The target is peptidyl-tRNA hydrolase from Aphidomorpha.

Target sequence: MESTRTNNIPENAESKIQTAENKIKPQQRSAEKEKLVLELTDMGFSKSLVIQIVDNAGDVPKNLIVEQLLTTSSEPSVNIPVVDDDGDKLWEDVTVANKMVIVINSGLNMSIGKTASQAAHAALGLYEVMKEREDLSYDLITWNEQGSRKIVVAAKNTNELIKVCSEGKIQKVPFFCVHDAGLTEVEPNSFTALAFFGSDQELKPVTGKLRLLK

Starting minibinder sequence: PSDEAVTQFSKRFLAEAREEGLLEKMTPVELFKDQHAQFGKANGLTFEELQASHKQIKRLFKRELKKALAQ

Predicted structure:
């Protein structure tokens, strides 16, 4: 892992490129494409897949590149492998790129600090619940290896949070509900946050209509 | 876990999967998810131990799966 980023710096490949040999690379991608690769990787897509698609895309608009990435990475139980020799099967490429989606109850008007605390409770609570399920161990481990991507979105109020939770139950995705003790800012036992885990495809009907928390 | 323990477990798992017709019905990743969880349980591995061994187990399983599919 993981999480951090992103500070593997492509442009620095250049700091030693004074030698002629292994350095003739800086020219292959424009600054715009390098920025796009970083942006898409930061969104949670596999860096190798992003590079492959961006380099092959030519002058295609960015939104089409994103659509292609979403189509490729949303295949069920699939991930792009680093390297496997099985010719016709990209075994490691078919491993699912899972994410954690944390839904904050914006209707409670929590401060930034409180909101961050509730998001942390949701993430940790879901993680601990998932560790106890043997059938989720592979997905949880691979998610950790892929950078533990987390996305924070907002529900308008408690009623929307309840509806989203119900949809998660229907879709049978792992979830964890956070109810705050009410020591600060909110009423006791307030439904403050909710976390889900799954692929883009599995979570689309559950949280796909919610906006990123600003 | 030792490479030999992982390899022998993978061989037994794949032999059973073949008898049940699962090698044709399940993807390699689906098969590995089952083997991975069963290996952890059979050997009493904690989640952390299973995570630490994940790449080892995957590598050895892939090798045995390739042999099984070649038969």
């Amino acid at each position: 892992m993981e999480s951090t980023r992103t500070n593997n710096i492509p442009e620095n490949a250049e700091s030693k490129i004074q030698t002629a040999e292994n350095k003739i690379k800086p020219q292959q991608r424009s600054a715009e494409k390098e920025k796009l690769v970083l942006e898409l990787t930061d969104m949670g897509f596999s860096k190798s897949l992003v590079i492959q698609i961006v380099d092959n895309a030519g002058d295609v608009p960015k939104n089409l590149i994103v659509e292609q990435l979403l189509t490729t990475s949303s295949e069920p139980s699939v991930n792009i492998p680093v390297v496997d020799d099985d010719g016709d099967k990209l075994w490691e490429d078919v491993t699912v790129a899972n994410k954690m989606v944390i839904v904050i109850n914006s209707g409670l008007n929590m401060s930034i600090g409180k909101t961050a605390s509730q998001a942390a409770h949701a993430a940790l609570g879901l993680y601990e619940v998932m560790k106890e399920r043997e059938d989720l161990s592979y997905d949880l481990i691979t998610w950790n290896e892929q950078g533990s991507r987390k996305i924070v979105v907002a529900a308008k109020n408690t009623n929307e949070l309840i509806k989203v939770c119900s949809e998660g139950k229907i879709q049978k995705v792992p979830f964890f509900c956070v109810h705050d003790a009410g020591l600060t800012e909110v009423e006791p036992n307030s439904f403050t946050a909710l976390a889900f885990f799954g692929s883009d495809q599995e979570l689309k009907p559950v949280t796909g209509k919610l906006r990123l928390l600003k | 876990p030792s490479d030999e323990a992982v390899t022998q477990f993978s061989k037994r798992f794949l032999a059973e999967a073949r008898e049940e017709g699962l090698l044709e019905k399940m993807t390699p990743v689906e098969l590995f998810k089952d083997q991975h969880a069963q290996f952890g349980k059979a050997n009493g591995l904690t989640f952390e131990e299973l995570q630490a061994s994940h790449k080892q187990i995957k590598r050895l399983f892939k090798r045995e799966l390739k042999k099984a599919l070649a038969q």

All structures and binding effects described here are predicted by computation, and none has been measured in a laboratory.

The first variant makes Phe47Leu, Lys55Asn and Lys66Ser in helix 3 of the starting binder, our initial working design. Phe47 rests against the target's Lys131, Ser137, Leu140 and Ile141, Lys55 grazes target Glu145, and Lys66 has no steady partner. Following these mutations, the complex shows greatly impaired predicted binding. The pose shifts, and although binder Lys62 gains a salt bridge to target Asp88, Leu47 does not reach Leu140. The smaller side chain may fill this patch poorly, though its effect is not isolated.

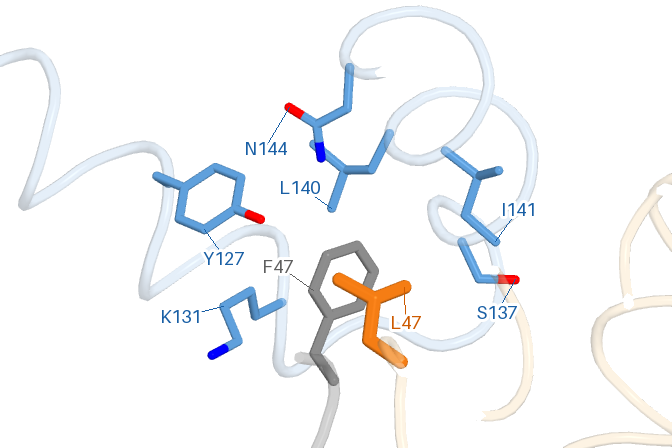
Phe47Leu near target Lys131, Ser137, Leu140 and Ile141, with the old side chain in gray, the new one in orange and target residues in blue. Throughout, dashed lines are the polar contacts of just the one model drawn; the discussion ignores those that don't recur across predictions.

The next variant combines Lys33Arg and Glu48Leu. Lys33, in helix 2, lies against target Tyr138 and forms a salt bridge with Asp139, while Glu48 pairs with target Lys131. The predicted effect is a looser hold on the target. Arg33 keeps the lysine's contacts, but Leu48 makes none, and binder Gln51 loses its hydrogen bond to target Asn144. The missing charge pair at position 48 is the likeliest cause.

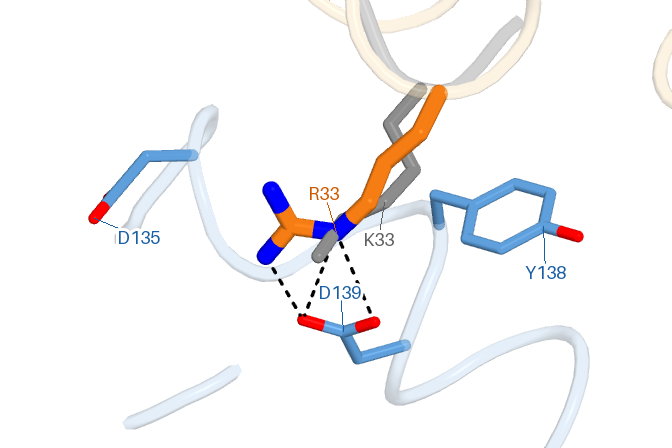
Lys33Arg beside target Asp135, Tyr138 and Asp139.

Glu48Leu now comes with Lys55Gln and Lys66Met. Of the original residues, Glu48 pairs with target Lys131, Lys55 brushes target Glu145, and Lys66 is free. As far as binding goes, the combination is predicted to be detrimental. In a shifted pose, Gln55 hydrogen-bonds to Glu145 and Met66 meets the target's Phe45 and Leu70. These and other gains apparently fail to offset losing the Lys131 salt bridge and, once again, the bond from binder Gln51 to target Asn144.

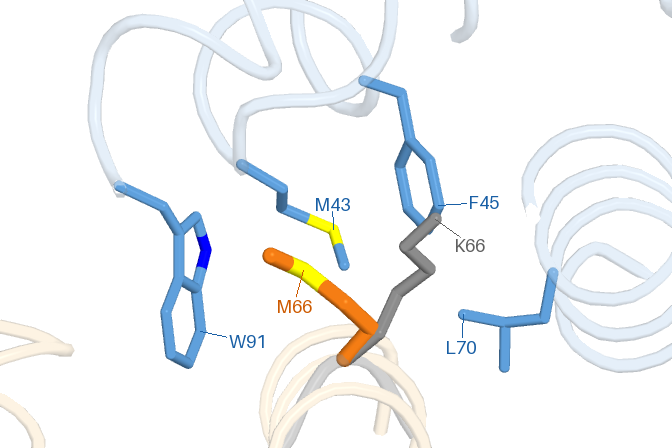
Lys66Met with target Met43, Phe45, Leu70 and Trp91, the old binder overlaid on the new pose.

Phe32Ile and His54Phe alter two binder residues that touch target Tyr138. Phe32 also contacts target Trp91, and His54 target Ile141. This variant is predicted to bind more tightly, and it becomes the working design. Ile32 keeps the same partners, while Phe54 extends its contacts to target Thr142 and Glu145. As the pose shifts, binder His36 and Lys58 settle against Tyr138, Val29 leaves Trp91 and Tyr138, and Gln51 loses its hydrogen bond. A larger, less polar ring plausibly suits the hydrophobic surface of Tyr138 and Ile141, but the credit cannot be divided between the mutations.

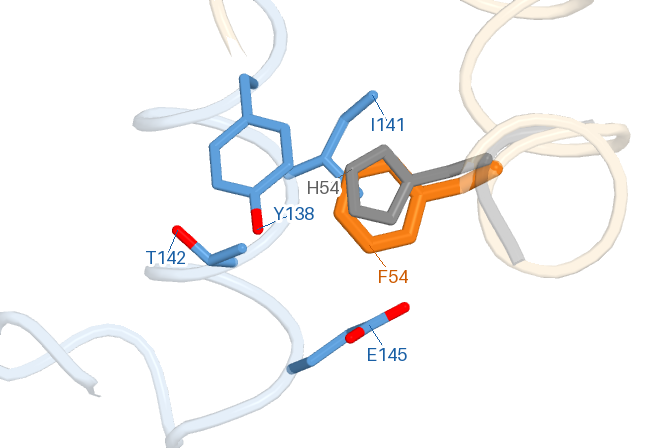
His54Phe with target Tyr138, Ile141, Thr142 and Glu145, the old binder overlaid on the new pose.

Consider next Asp34Asn with Lys62Pro. Asp34 has no stable target contact, whereas Lys62 lies against target Trp91. Our model estimates that the pair greatly diminishes binding. No reliable pose emerges, so there are no new contacts to interpret. Proline lacks the backbone amide hydrogen that a helix needs, and at position 62 it may distort helix 3.

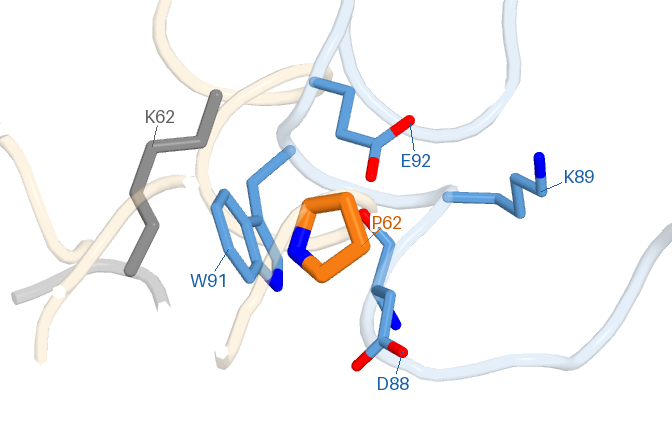
Lys62Pro, placed on the earlier pose, near target Asp88, Lys89, Trp91 and Glu92.

Another variant carries Lys33Arg, Phe47Val and Gln51Asn. Lys33 contacts target Tyr138 and Asp139, Phe47 covers the patch around target Leu140, and Gln51 touches target Ile141. Following these mutations, predicted binding is severely impaired, and the binder cannot be placed with confidence. Valine is a reasonable suspect, since it is much smaller than phenylalanine and its branching near the backbone is unfavorable in a helix. Shortening residue 51, one turn away, could add to the loss.

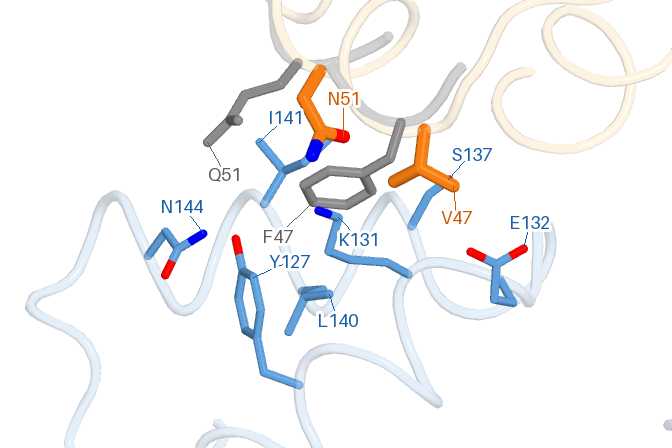
Phe47Val and Gln51Asn, placed on the earlier pose, near target Lys131, Ser137, Leu140, Ile141 and Asn144.

Next come Lys25Glu, Lys33His and Leu69Ile. Only Lys33 steadily engages the target, through Tyr138 and Asp139. The computed effect is a far looser hold. The pose shifts, Glu25 makes no contact, and Ile69 only skims target Trp91. His33 still touches Tyr138 but forms no salt bridge with Asp139. Histidine is shorter than lysine and mostly uncharged at neutral pH, which suggests that reach and positive charge matter here.

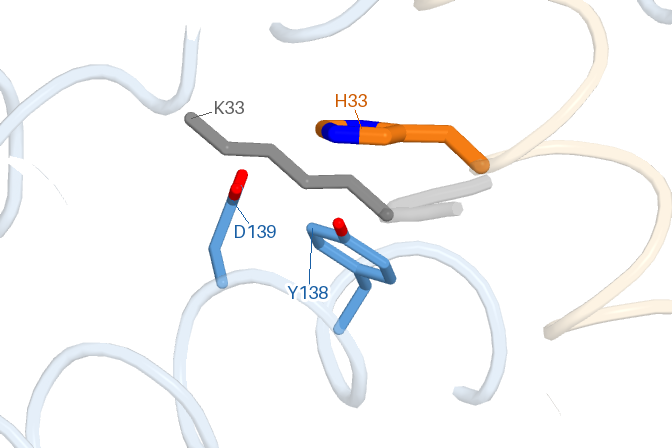
Lys33His beside target Tyr138 and Asp139.

Glu16Lys, Ala37Phe and Phe47Leu are tried together. Glu16 has no target partner, Ala37 sits against target Glu134, and Phe47 occupies the Leu140 patch. For binding, the set is predicted to be strongly detrimental. Without a trustworthy pose, any explanation is tentative: a bulky ring may not fit where alanine sits, and leucine may again underfill the space at position 47.

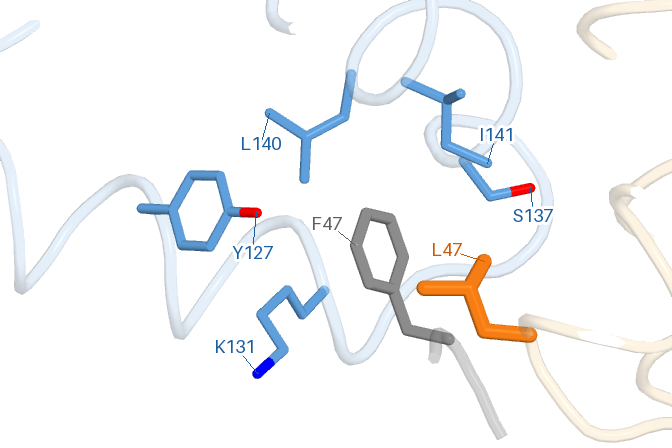
Phe47Leu, placed on the earlier pose, among target Tyr127, Lys131, Ser137, Leu140 and Ile141.

Leu22Lys and Lys25Gln change two binder loop residues that make no lasting contact with the target. The variant is predicted to bind about as well as the working design, which is retained. The pose shifts, but neither new residue finds a partner, so these side chains probably contribute little to the interface.

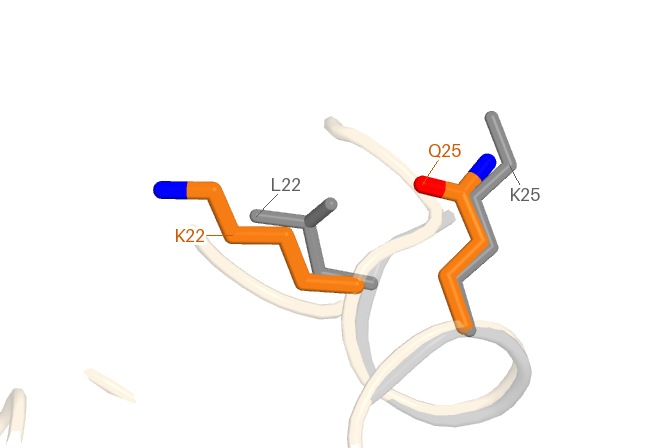
Leu22Lys and Lys25Gln, the old binder overlaid on the new pose, with no target residue close enough to draw.

Now take Ala17Gln, Lys58Val and Lys62Tyr. Ala17 is off the interface, Lys58 touches target Tyr138, and Lys62 touches target Trp91. Our model estimates essentially no change in binding, and the mutations are not kept. Val58 still meets Tyr138, while Tyr62 lies against target Leu90. In the shifted pose, binder Val29 gains target Thr95, but binder Pro28 and Ile32 leave Trp91, and Ala37 leaves target Glu134. The gains and losses may roughly cancel.

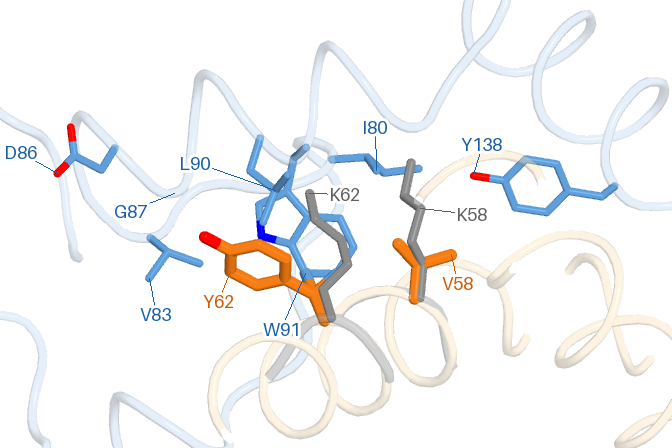
Lys58Val and Lys62Tyr with target residues including Leu90, Trp91 and Tyr138, the old binder overlaid on the new pose.

The following variant introduces Glu4Ala, Ile32Phe and Gly40Arg. Ile32 contacts target Trp91 and Tyr138, while Glu4 and Gly40 have no steady partners. With these mutations the complex shows improved predicted binding, and the variant becomes the working design. Arg40 lies along target Glu134 and hydrogen-bonds to target Ser137 and the backbone of Lys131. The restored Phe32 keeps both aromatic partners, and in the shifted pose binder Val29 regains them too, although binder His36 and Phe47 lose interactions with Ser137 and Phe54 leaves target Thr142. Arginine offers reach and hydrogen-bond donors that glycine lacks, so it may account for the gain, perhaps together with fuller packing around Trp91.

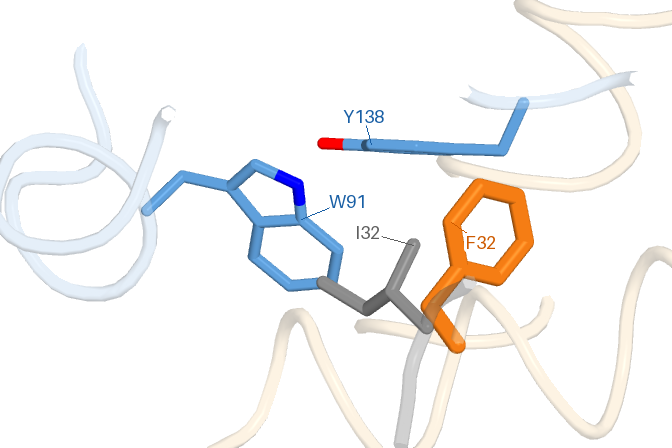
Ile32Phe with target Trp91 and Tyr138, the old binder overlaid on the new pose.

Glu48Ile and Phe54Leu replace, respectively, the partner of target Lys131 and the ring lying on target Tyr138 and Ile141. The modelled effect on the binder's hold is to loosen it. Ile48 makes no steady contact, Leu54 retains the ring's partners, and binder Lys62 slips away from target Asp88. Loss of the Lys131 salt bridge again offers an explanation, though a smaller side chain at position 54 could contribute.

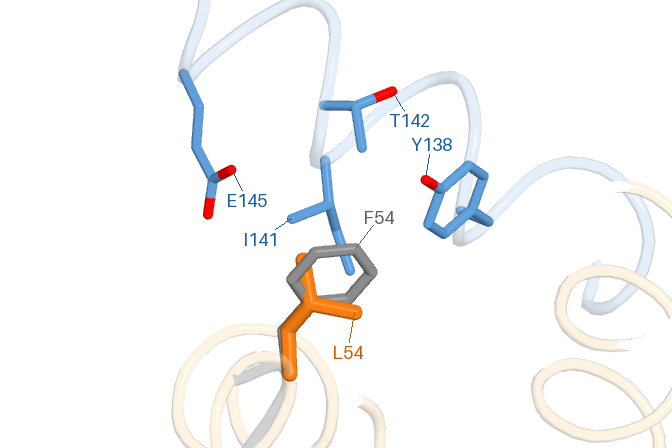
Phe54Leu with target Tyr138, Ile141, Thr142 and Glu145, the old binder overlaid on the new pose.

Val6Ile, Lys11Arg and His36Val follow. The first two sites are in helix 1 and off the interface, while His36 rests against target Ser137. As far as predicted binding goes, the set is beneficial, and all three mutations enter the working design. Ile6 and Arg11 make no steady contacts, and Val36 only grazes target Ser137 and Tyr138. The pose shifts so that binder Phe54 regains target Thr142. A smaller residue at position 36 might let the helices seat better, but the contacts do not clearly explain the gain.

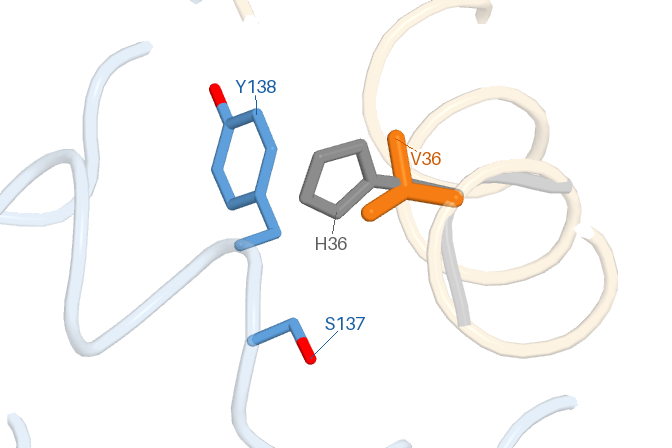
His36Val with target Ser137 and Tyr138, the old binder overlaid on the new pose.

Glu19Gln, Glu20Tyr and Leu22Phe affect helix 1 and the adjoining loop, at sites with no stable target contact. Predicted binding is on par with the working design, which stays in place. The binder adopts a different pose, yet none of the new residues engages the target steadily. Added aromatic surface seems to offer little without a partner.

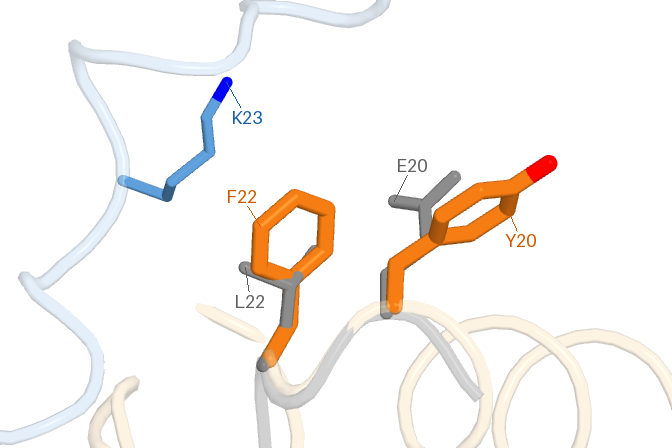
Glu20Tyr and Leu22Phe with target Lys23, the old binder overlaid on the new pose.

In helix 2, the next mutations are Gln38Leu and Lys41Asn. Gln38 has no partner, and Lys41 leans on target Glu134. Our model estimates that binding is about the same, so neither is carried forward. Asn41 still touches Glu134 in a shifted pose. Lys41 forms a salt bridge there in the starting binder but not in the working design, which may be why its charge appears dispensable.

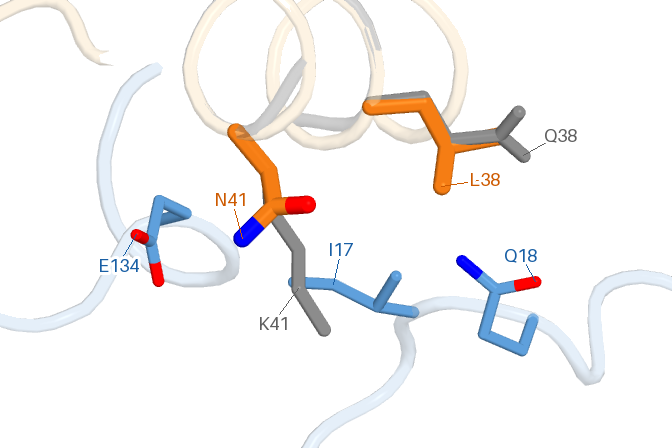
Gln38Leu and Lys41Asn with target Ile17, Gln18 and Glu134, the old binder overlaid on the new pose.

Glu19Asp and Glu20Gln are combined with Gln51Tyr. Neither glutamate contacts the target steadily, while Gln51 touches target Ile141. Following these mutations, predicted binding is essentially unchanged, and the working design stands. Tyr51 keeps Ile141, lies against target Glu145, and hydrogen-bonds to target Asn144 and Glu145. Such bonds must replace bonds to water, which may explain why a richer set of contacts brings no clear gain.

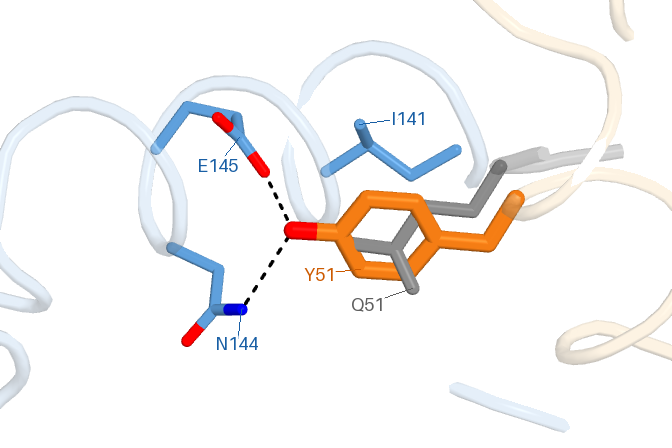
Gln51Tyr beside target Ile141, Asn144 and Glu145.

Glu48Gln, Lys62Trp and Leu65Ser all fall in helix 3. Glu48 pairs with target Lys131, Lys62 touches target Asp88 and Trp91, and Leu65 also meets Trp91. The expected effect is a much looser hold, and no dependable pose is found. Removing the charge at position 48 and the hydrophobic side chain at 65 may undermine both ends of the interface. Tryptophan might also crowd position 62, although an earlier variant accommodates tyrosine there.

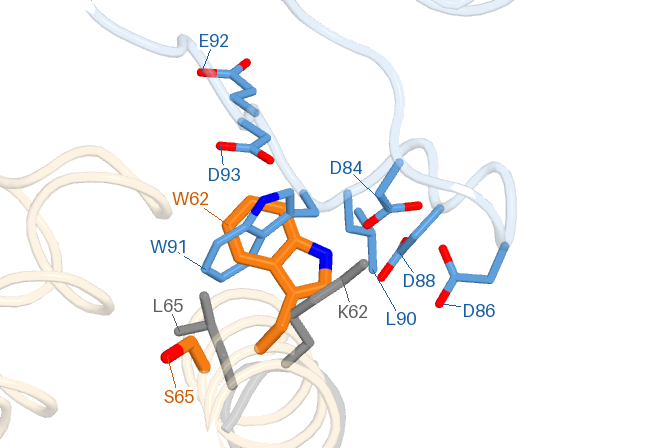
Lys62Trp and Leu65Ser, placed on the earlier pose, near target Asp88, Leu90, Trp91 and Glu92.

Phe47Met, Glu48His and Phe61His change the binder residues that meet the target's Leu140 patch, Lys131 and Trp91, respectively. In terms of binding, the combination is predicted to be detrimental. In a shifted pose, Met47 keeps the phenylalanine's partners and adds target Ser137, and His61 remains against Trp91, but His48 has no steady contact. The lost salt bridge fits the earlier pattern, though replacing either phenylalanine may also carry a cost.

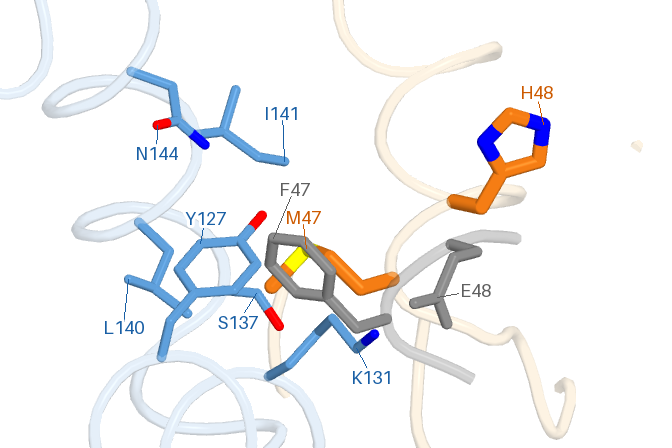
Phe47Met and Glu48His near target Lys131, Ser137, Leu140 and Ile141.

The best design overall is the working design obtained with Val6Ile, Lys11Arg and His36Val. It also carries Glu4Ala, Gly40Arg and His54Phe, with position 32 back to phenylalanine, and it is predicted to bind far better than the starting binder, through a confidently modelled interface.

Final sequence: PSDAAITQFSRRFLAEAREEGLLEKMTPVELFKDQVAQFRKANGLTFEELQASFKQIKRLFKRELKKALAQ

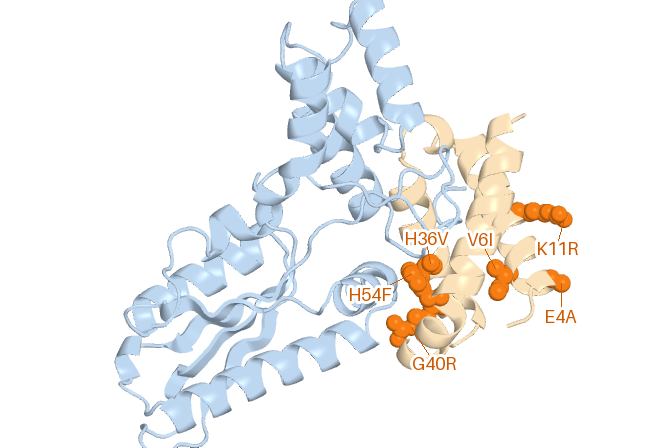
The whole final complex, with the target in pale blue, the binder in pale orange and side chains that differ from the start as orange spheres.

The predictions favor a binder whose helices 2 and 3 cover both the target's loop residue Trp91 and its helical surface from Lys131 to Thr142. Binder Pro28, Val29, Phe32, Phe61 and Leu65 supply hydrophobic surface around Trp91, joined by the long side chains of Lys58 and Lys62, while Lys66 pairs with target Asp88 nearby. On the helical surface, phenylalanine is favored at binder position 47, against target Leu140 and Ile141, and at 54, against target Tyr138, Ile141 and Thr142.

Around this core, the predictions favor matched polar partners: lysine at binder position 33 for target Asp139, glutamate at 48 for target Lys131, and arginine at 40 for target Ser137 and the Lys131 backbone. Small side chains appear to suit positions 36 and 37. Because every variant changes several residues, these preferences remain inferences.

The clearest things to avoid are replacing the binder's Phe47 or Glu48, since every variant that does so has weaker predicted binding. Removing the charge at 33, adding bulk at 37, placing a small polar residue at 65 or putting proline into helix 3 also looks risky. The substitutions tried at binder positions 19, 20, 22, 38 and 41 appear tolerated but bring no predicted advantage.